# Designing a minibinder against a Chrysiogenaceae hemerythrin-like protein

The site on this hemerythrin-like metal-binding protein from Chrysiogenaceae posed a problem of mixed chemistry. Its largely helical surface set aliphatic and aromatic side chains among acidic and basic ones, so a binder had to cover nonpolar groups without stranding charges away from water.

Target sequence: MARWNIPECQWSDELLTHNESIDAQHRELVKRMGQCIASLNAPHEFSFEEELEILDLVVFLLDYVIAHFSHEERIMIESDFPDFLSHRIAHSYYITRLVEFKNRFKQEGFNEGLAEVFHREIVEWLVNHIKYDDRRIASWSQSGVAHKPSPRHL

Starting minibinder: MPKLSKEDIKKIVAVMAEYRPDVTEEDVVNLVNQFGEDEDPDEVVEEILEMAEEVKKGKGLEEIIKLLR

Backbone model:
């Protein structure tokens, strides 16, 4: 029985944005998240070596999150997405929380408080972001209409 | 969501309006809803304003990569 019961993160069609490149990247995010969850749910206390392996998986996830968010931001800039600043702030917040999780895990070892943080702030946040916020990017870019630039751009 | 004062919400609106003139208080509330409920409101305001400044300066996500070490 798993020592922690972090719910699985599985792909479902409700996550589709119908933008091919974004959807491919979302599938990879879900896969890497699942690897972290499976390792964190191990039925025993972690040895030092296991902690390092899990931290490597967290870095592997973080690297892809950064690449994926950078791709979306390029799409948003190229399509003149009206909520770019808000979306970028959300991206930066998530990256900060994931880095903070990694650092706390390294400092404290894994514990019930960190399991709750991982589930709510890392897993659920990203799934909701994909469902609700990233879909708006795909919908906007597929409209085929360039919107006029913000007047504050010189 | 963290409970920001109306004054703080208006401050964030003013900063974000430099980027998108039609931003509303509702837009800011929706953004703040993405922050954890237990976060200190003053820290949330500071974080949002700092991130907005980073975007104005053209900073990418590279600044955050340094934290991976």
């Amino acid at each position: 029985m798993a020592r922690w019961n972090i719910p699985e993160c599985q792909w479902s069609d409700e996550l589709l944005t119908h933008n091919e490149s974004i959807d491919a990247q979302h599938r990879e995010l879900v896969k890497r998240m699942g690897q972290c969850i499976a390792s964190l749910n191990a039925p025993h206390e972690f040895s030092f070596e296991e902690e390092l392996e899990i931290l490597d998986l967290v870095v592997f996830l973080l690297d892809y999150v950064i690449a994926h968010f950078s791709h979306e931001e390029r799409i948003m800039i190229e399509s003149d997405f009206p909520d770019f600043l808000s979306h970028r702030i959300a991206h930066s917040y998530y990256i900060t929380r994931l880095v903070e999780f990694k650092n706390r895990f390294k400092q404290e070892g894994f514990n019930e408080g960190l399991a709750e943080v991982f589930h709510r702030e890392i897993v659920e946040w990203l799934v909701n972001h994909i469902k609700y916020d990233d879909r708006r990017i795909a919908s906007w870019s597929q409209s085929g209409v360039a919107h006029k630039p913000s007047p504050r751009h010189l | 969501m963290p409970k920001l004062s109306k004054e703080d919400i208006k401050k964030i609106v003013a900063v974000m309006a430099e980027y998108r003139p039609d931003v509303t208080e509702e837009d800011v509330v929706n953004l703040v809803n993405q922050f954890g409920e237990d976060e200190d409101p003053d820290e949330v305001v500071e974080e949002i304003l700092e991130m907005a400044e980073e975007v104005k300066k053209g900073k990418g996500l590279e600044e955050i990569i340094k934290l991976l070490r």

In the starting model, binder M16, Y19, L31, F35, I48, M51, A52 and V55 gathered around target L85, I89 and Y93. Binder R20 paired with target D83, and binder E39 and E47 with target R97. Each design was made from, and compared with, the best so far, called the reference. All structures and binding effects were computed, and only experiments could confirm them.

## Q34A

It would seem that Q34A left predicted affinity for the target far lower. Binder Q34, in helix 2, had formed a backbone hydrogen bond to target W125, but the variant could not be placed reliably. Alanine retains that backbone, which suggested that the glutamine side chain mattered too.

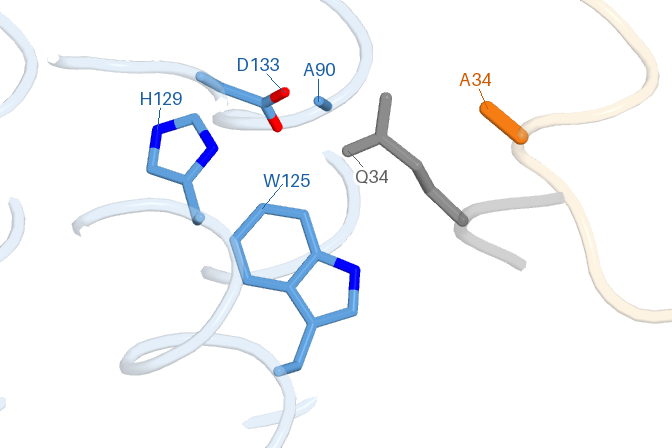
Q34A near target A90, W125, H129 and D133, with the old side chain gray, the new one orange and target residues blue. Only one of the repeated predictions is pictured each time, with dashes for its possible hydrogen bonds; only those that persist from model to model count as bonds in the text.

## Y19Q/F35L

With Y19Q/F35L, predicted binding went down sharply. Binder Y19 had rested against target F84, L85 and R152, and binder F35 against target I89 and Y93. No dependable complex emerged. Lost aromatic surface was a plausible cause, although neither change was isolated.

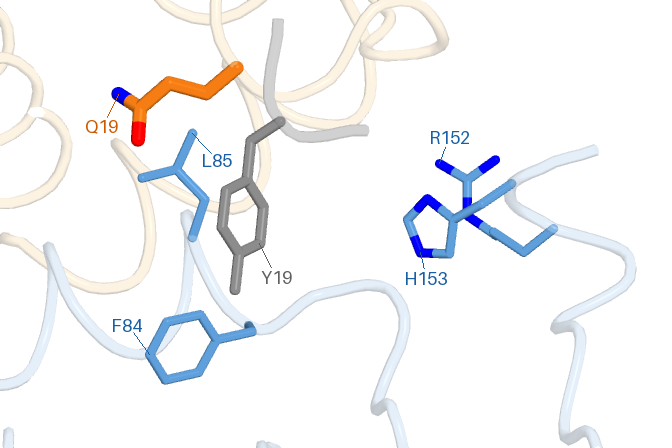
Y19Q beside target F84, L85, R152 and H153.

## M16E/M51L

In silico, the M16E/M51L variant's affinity declined steeply relative to the reference. Binder M16 had contacted target L85, while binder M51 spanned target I89, S92 and Y93. The variant's position was uncertain. Either a charge beside nonpolar surface or leucine's shorter reach could have been responsible.

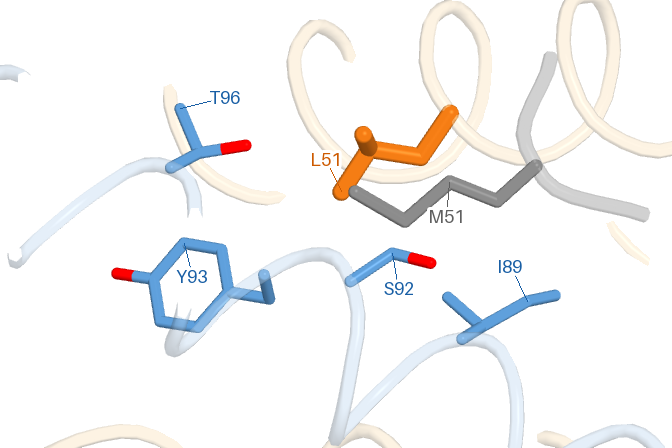
M51L beside target I89, S92, Y93 and T96.

## E47D

E47D seemed to leave predicted affinity about where it was, and the starting design remained the reference. Binder E47, in helix 3, had formed a salt bridge with target R97, whereas the shorter aspartate made no persistent contact. That bridge appeared dispensable, perhaps because binder E39 also paired with the arginine.

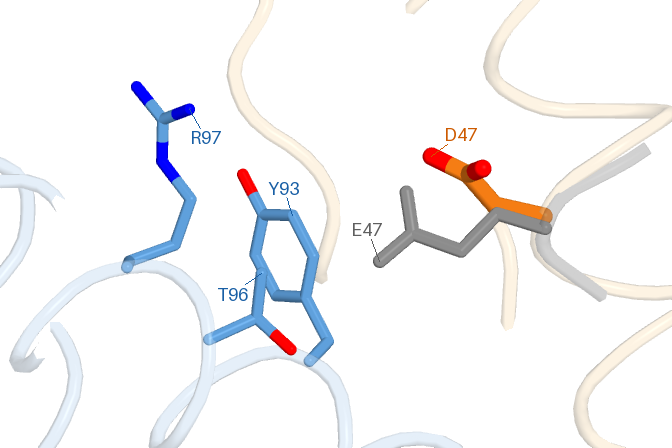
E47D near target Y93, T96 and R97.

## D27N/R69Q

With D27N/R69Q, predicted binding went up, and this design became the reference. Neither original residue had steadily engaged the target. Binder N27, in helix 2, now met target D83, while the binder's terminal Q69 stayed free. Binder R20 traded its bonds to target D83 and the P82 backbone for bonds to target D80 and the F81 backbone, and binder L31 reached target A90. Removing a negative charge near an aspartate may have relieved repulsion, but the changes were not separated.

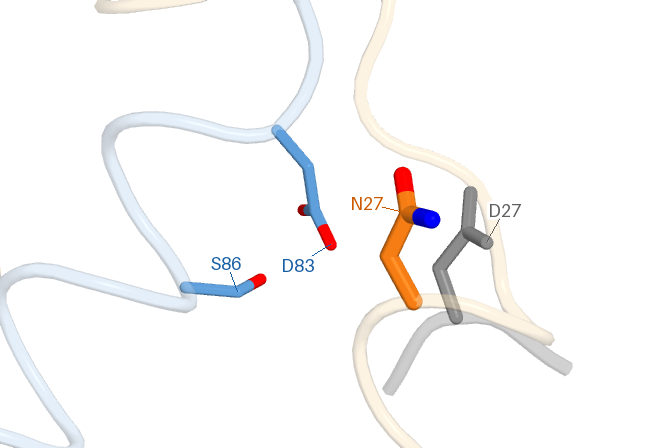
D27N beside target D83 and S86.

## A52Y

The A52Y variant's computed affinity declined greatly relative to the new reference. Binder A52, in helix 3, had only grazed target I89, and tyrosine yielded no credible bound arrangement. The position probably lacked room for a ring.

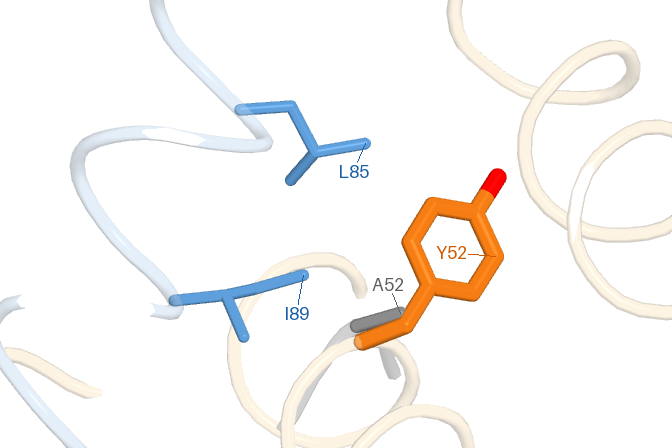
A52Y near target L85 and I89.

## I48F

It would seem that I48F left modelled affinity much lower. Binder I48, one helical turn from A52, had also just brushed target I89, and the variant had no well-defined placement. Isoleucine's shape may have supported the binder's own helix packing, which light target contact would not reveal.

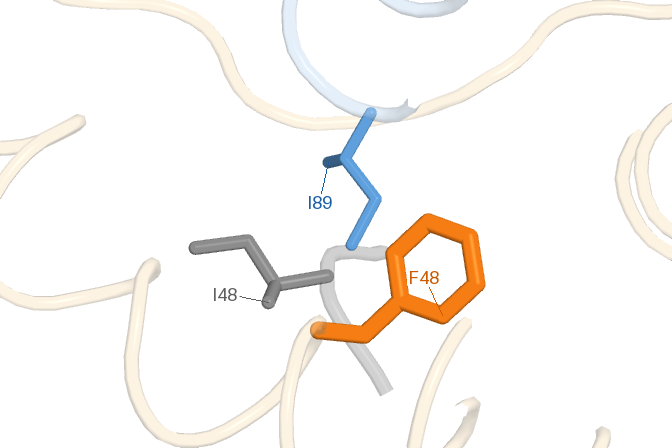
I48F beside target I89.

## Q34I

What happened with Q34I was that predicted binding fell steeply. Binder Q34 had lain against target W125 and bonded to it through the backbone. Isoleucine kept both interactions and added target I89, A90 and Y93. Elsewhere, binder R20 and E62 gained contacts with target P82 and S70, respectively. However, R20 lost its bonds to target D80 and F81, and binder M16 left target S86. Those losses may have outweighed the extra nonpolar contact.

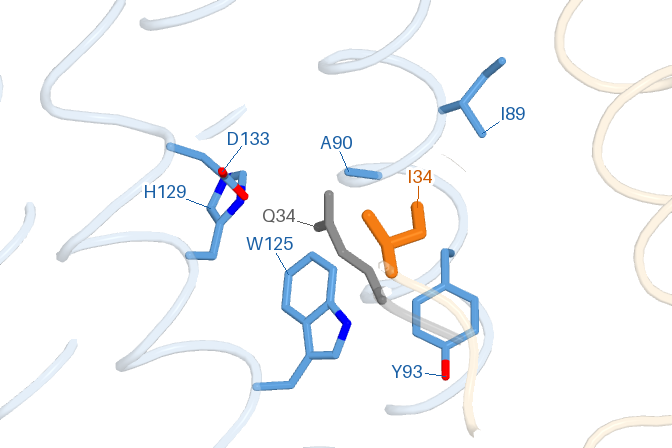
Q34I among target I89, A90, Y93 and W125.

## Q34E/I64Y

In silico, the Q34E/I64Y variant's affinity declined relative to the reference. Binder E34 retained the interactions with target W125 and reached target A90, but brought its negative charge close to target D133. In helix 4, binder I64 had skimmed target R88 and S92; tyrosine leaned on that serine and hydrogen-bonded to target T96. Binder P21 and G60 also gained contacts. Repulsion between the acids was a reasonable explanation, though a cost from tyrosine could not be excluded.

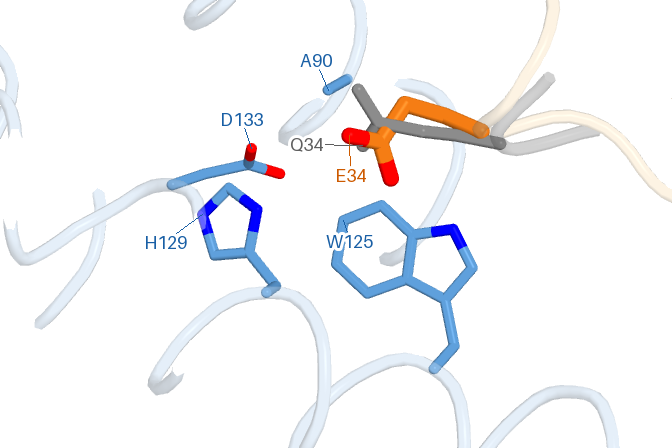
Q34E near target A90, W125, H129 and D133.

## E39Q/A52S

E39Q/A52S appeared to leave predicted affinity far lower. Binder E39, in a loop, had hydrogen-bonded to target Y93 and paired with target R97, while binder A52 lay at the edge of target I89. The variant gave no trustworthy complex. Glutamine cannot form a salt bridge, and serine adds polarity in nonpolar surroundings, so either could have contributed.

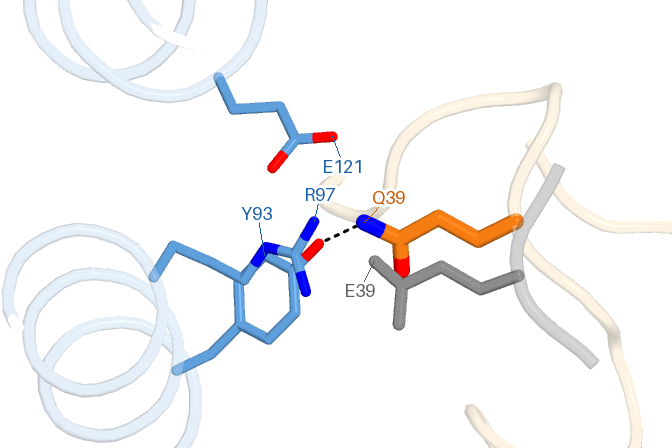
E39Q near target Y93, R97 and E121.

## V55A

With V55A, modelled binding went down. Binder V55, in helix 3, had nestled against target L85 and R88, which alanine scarcely reached. The two lost methyl groups probably supplied useful nonpolar contact.

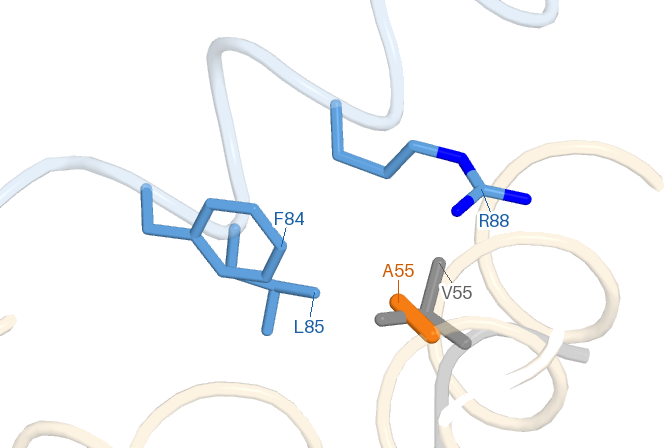
V55A beside target F84, L85 and R88.

## I48M/E62M

The I48M/E62M variant's computed affinity fell far below that of the reference. Binder I48 and E62 had made only glancing contact with target I89 and I66, respectively, and the variant could not be positioned with confidence. These contacts explained little, although the result was compatible with a need for isoleucine's shape at binder position 48.

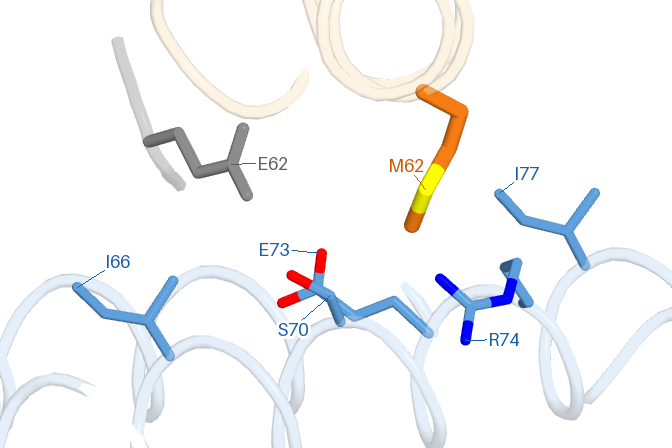
E62M laid onto the reference's pose, near target I66, S70, E73, R74 and I77.

## Y19G/I65D

It would seem that Y19G/I65D left expected affinity much lower. Binder Y19 had covered target F84 and L85, and binder I65 had sat against target I66 and I95. No reliable binding mode remained. Glycine removed a ring and could have loosened helix 1, while aspartate put charge at a hydrophobic contact; their shares were unresolved.

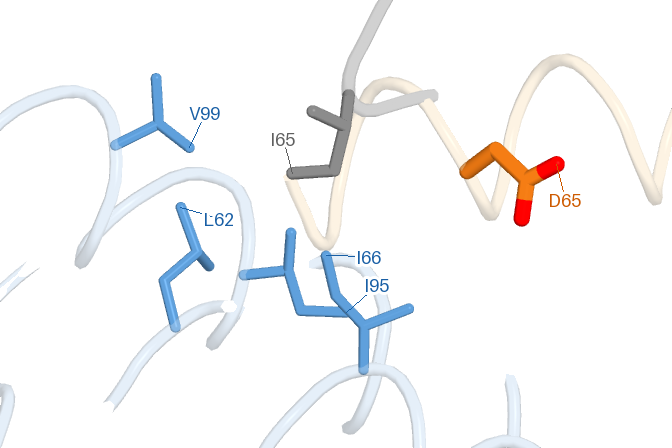
I65D overlaid on the reference's pose, near target L62, I66, I95 and V99.

## G60I

With G60I, predicted binding dropped sharply. Binder G60, in the loop before helix 4, had lightly touched target R88, and the variant found no convincing position. The loop may have needed a backbone conformation accessible to glycine but difficult for a β-branched residue.

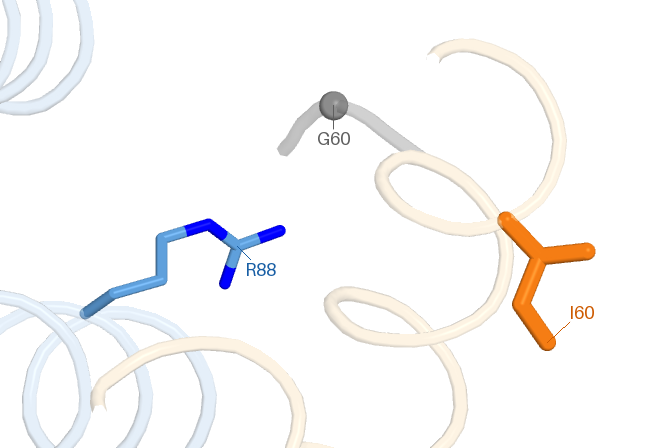
G60I superimposed on the reference's pose, beside target R88.

## N33S

In silico, the N33S variant's affinity improved over the reference, and the change was carried forward with D27N/R69Q. Neither asparagine nor serine at this helix 2 position made lasting contact with the target, so the contacts did not explain the gain.

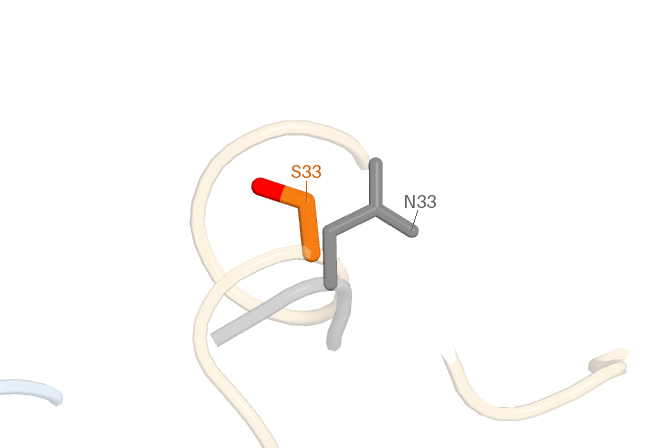
N33S, with no target residue close enough to be drawn.

## V29L/I64L

V29L/I64L seemed to leave predicted affinity higher, and both changes were kept. Binder position 29, in helix 2, had no stable target contact before or after. Where binder I64 had only skirted target R88 and S92, leucine settled against target S92 and I95. Its different branching may have suited that surface, although an internal effect of V29L remained possible.

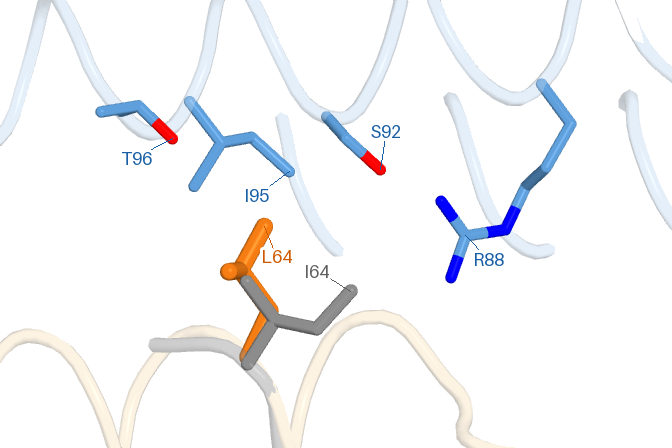
I64L beside target R88, S92, I95 and T96.

## D27N/V29L/N33S/I64L/R69Q and the target's preferences

The best design overall combined these changes. It was predicted to bind far better than the start, with a confidently modelled interface.

Final sequence: MPKLSKEDIKKIVAVMAEYRPDVTEENVLNLVSQFGEDEDPDEVVEEILEMAEEVKKGKGLEELIKLLQ

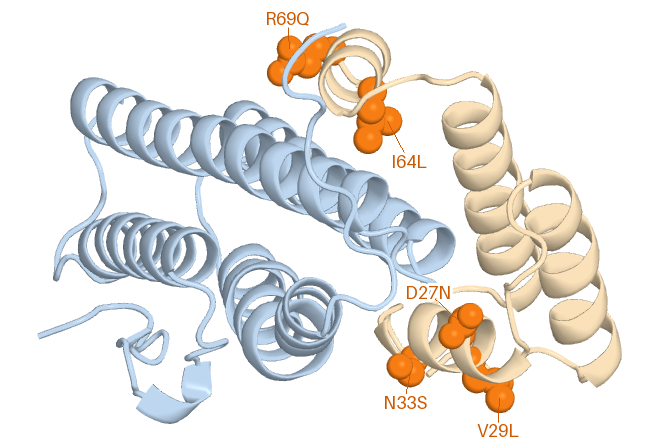
The final complex, with the target pale blue, the binder pale orange and side chains that differ from the start as orange spheres.

The predictions favored a hydrophobic center over target L85, I89 and Y93, supplied by binder M16, Y19, L31, F35, M51 and V55. Of these, only V55 was changed alone, and valine was preferred to alanine. Aliphatic side chains at binder positions 61, 64 and 65 extended the interface around target I95, and binder L68 reached target T96 and V99.

Around this center, the predictions favored matched polar groups: binder R20 with target D80, neutral binder N27 with target D83, binder N30 with target D133, and acidic binder E39 with target Y93 and R97. Beside target W125, glutamine remained the best residue tried at binder position 34, whereas binder position 47 tolerated a shorter acid.

The models argued against aromatic bulk at binder positions 48 and 52 and isoleucine in place of binder G60. Less certainly, because the changes came in pairs, they disfavored removing interface aromatics or placing acids against hydrophobic patches or target aspartates. Added contact alone did not ensure better predicted binding, and the favored design kept both its nonpolar center and the polar bonds around it.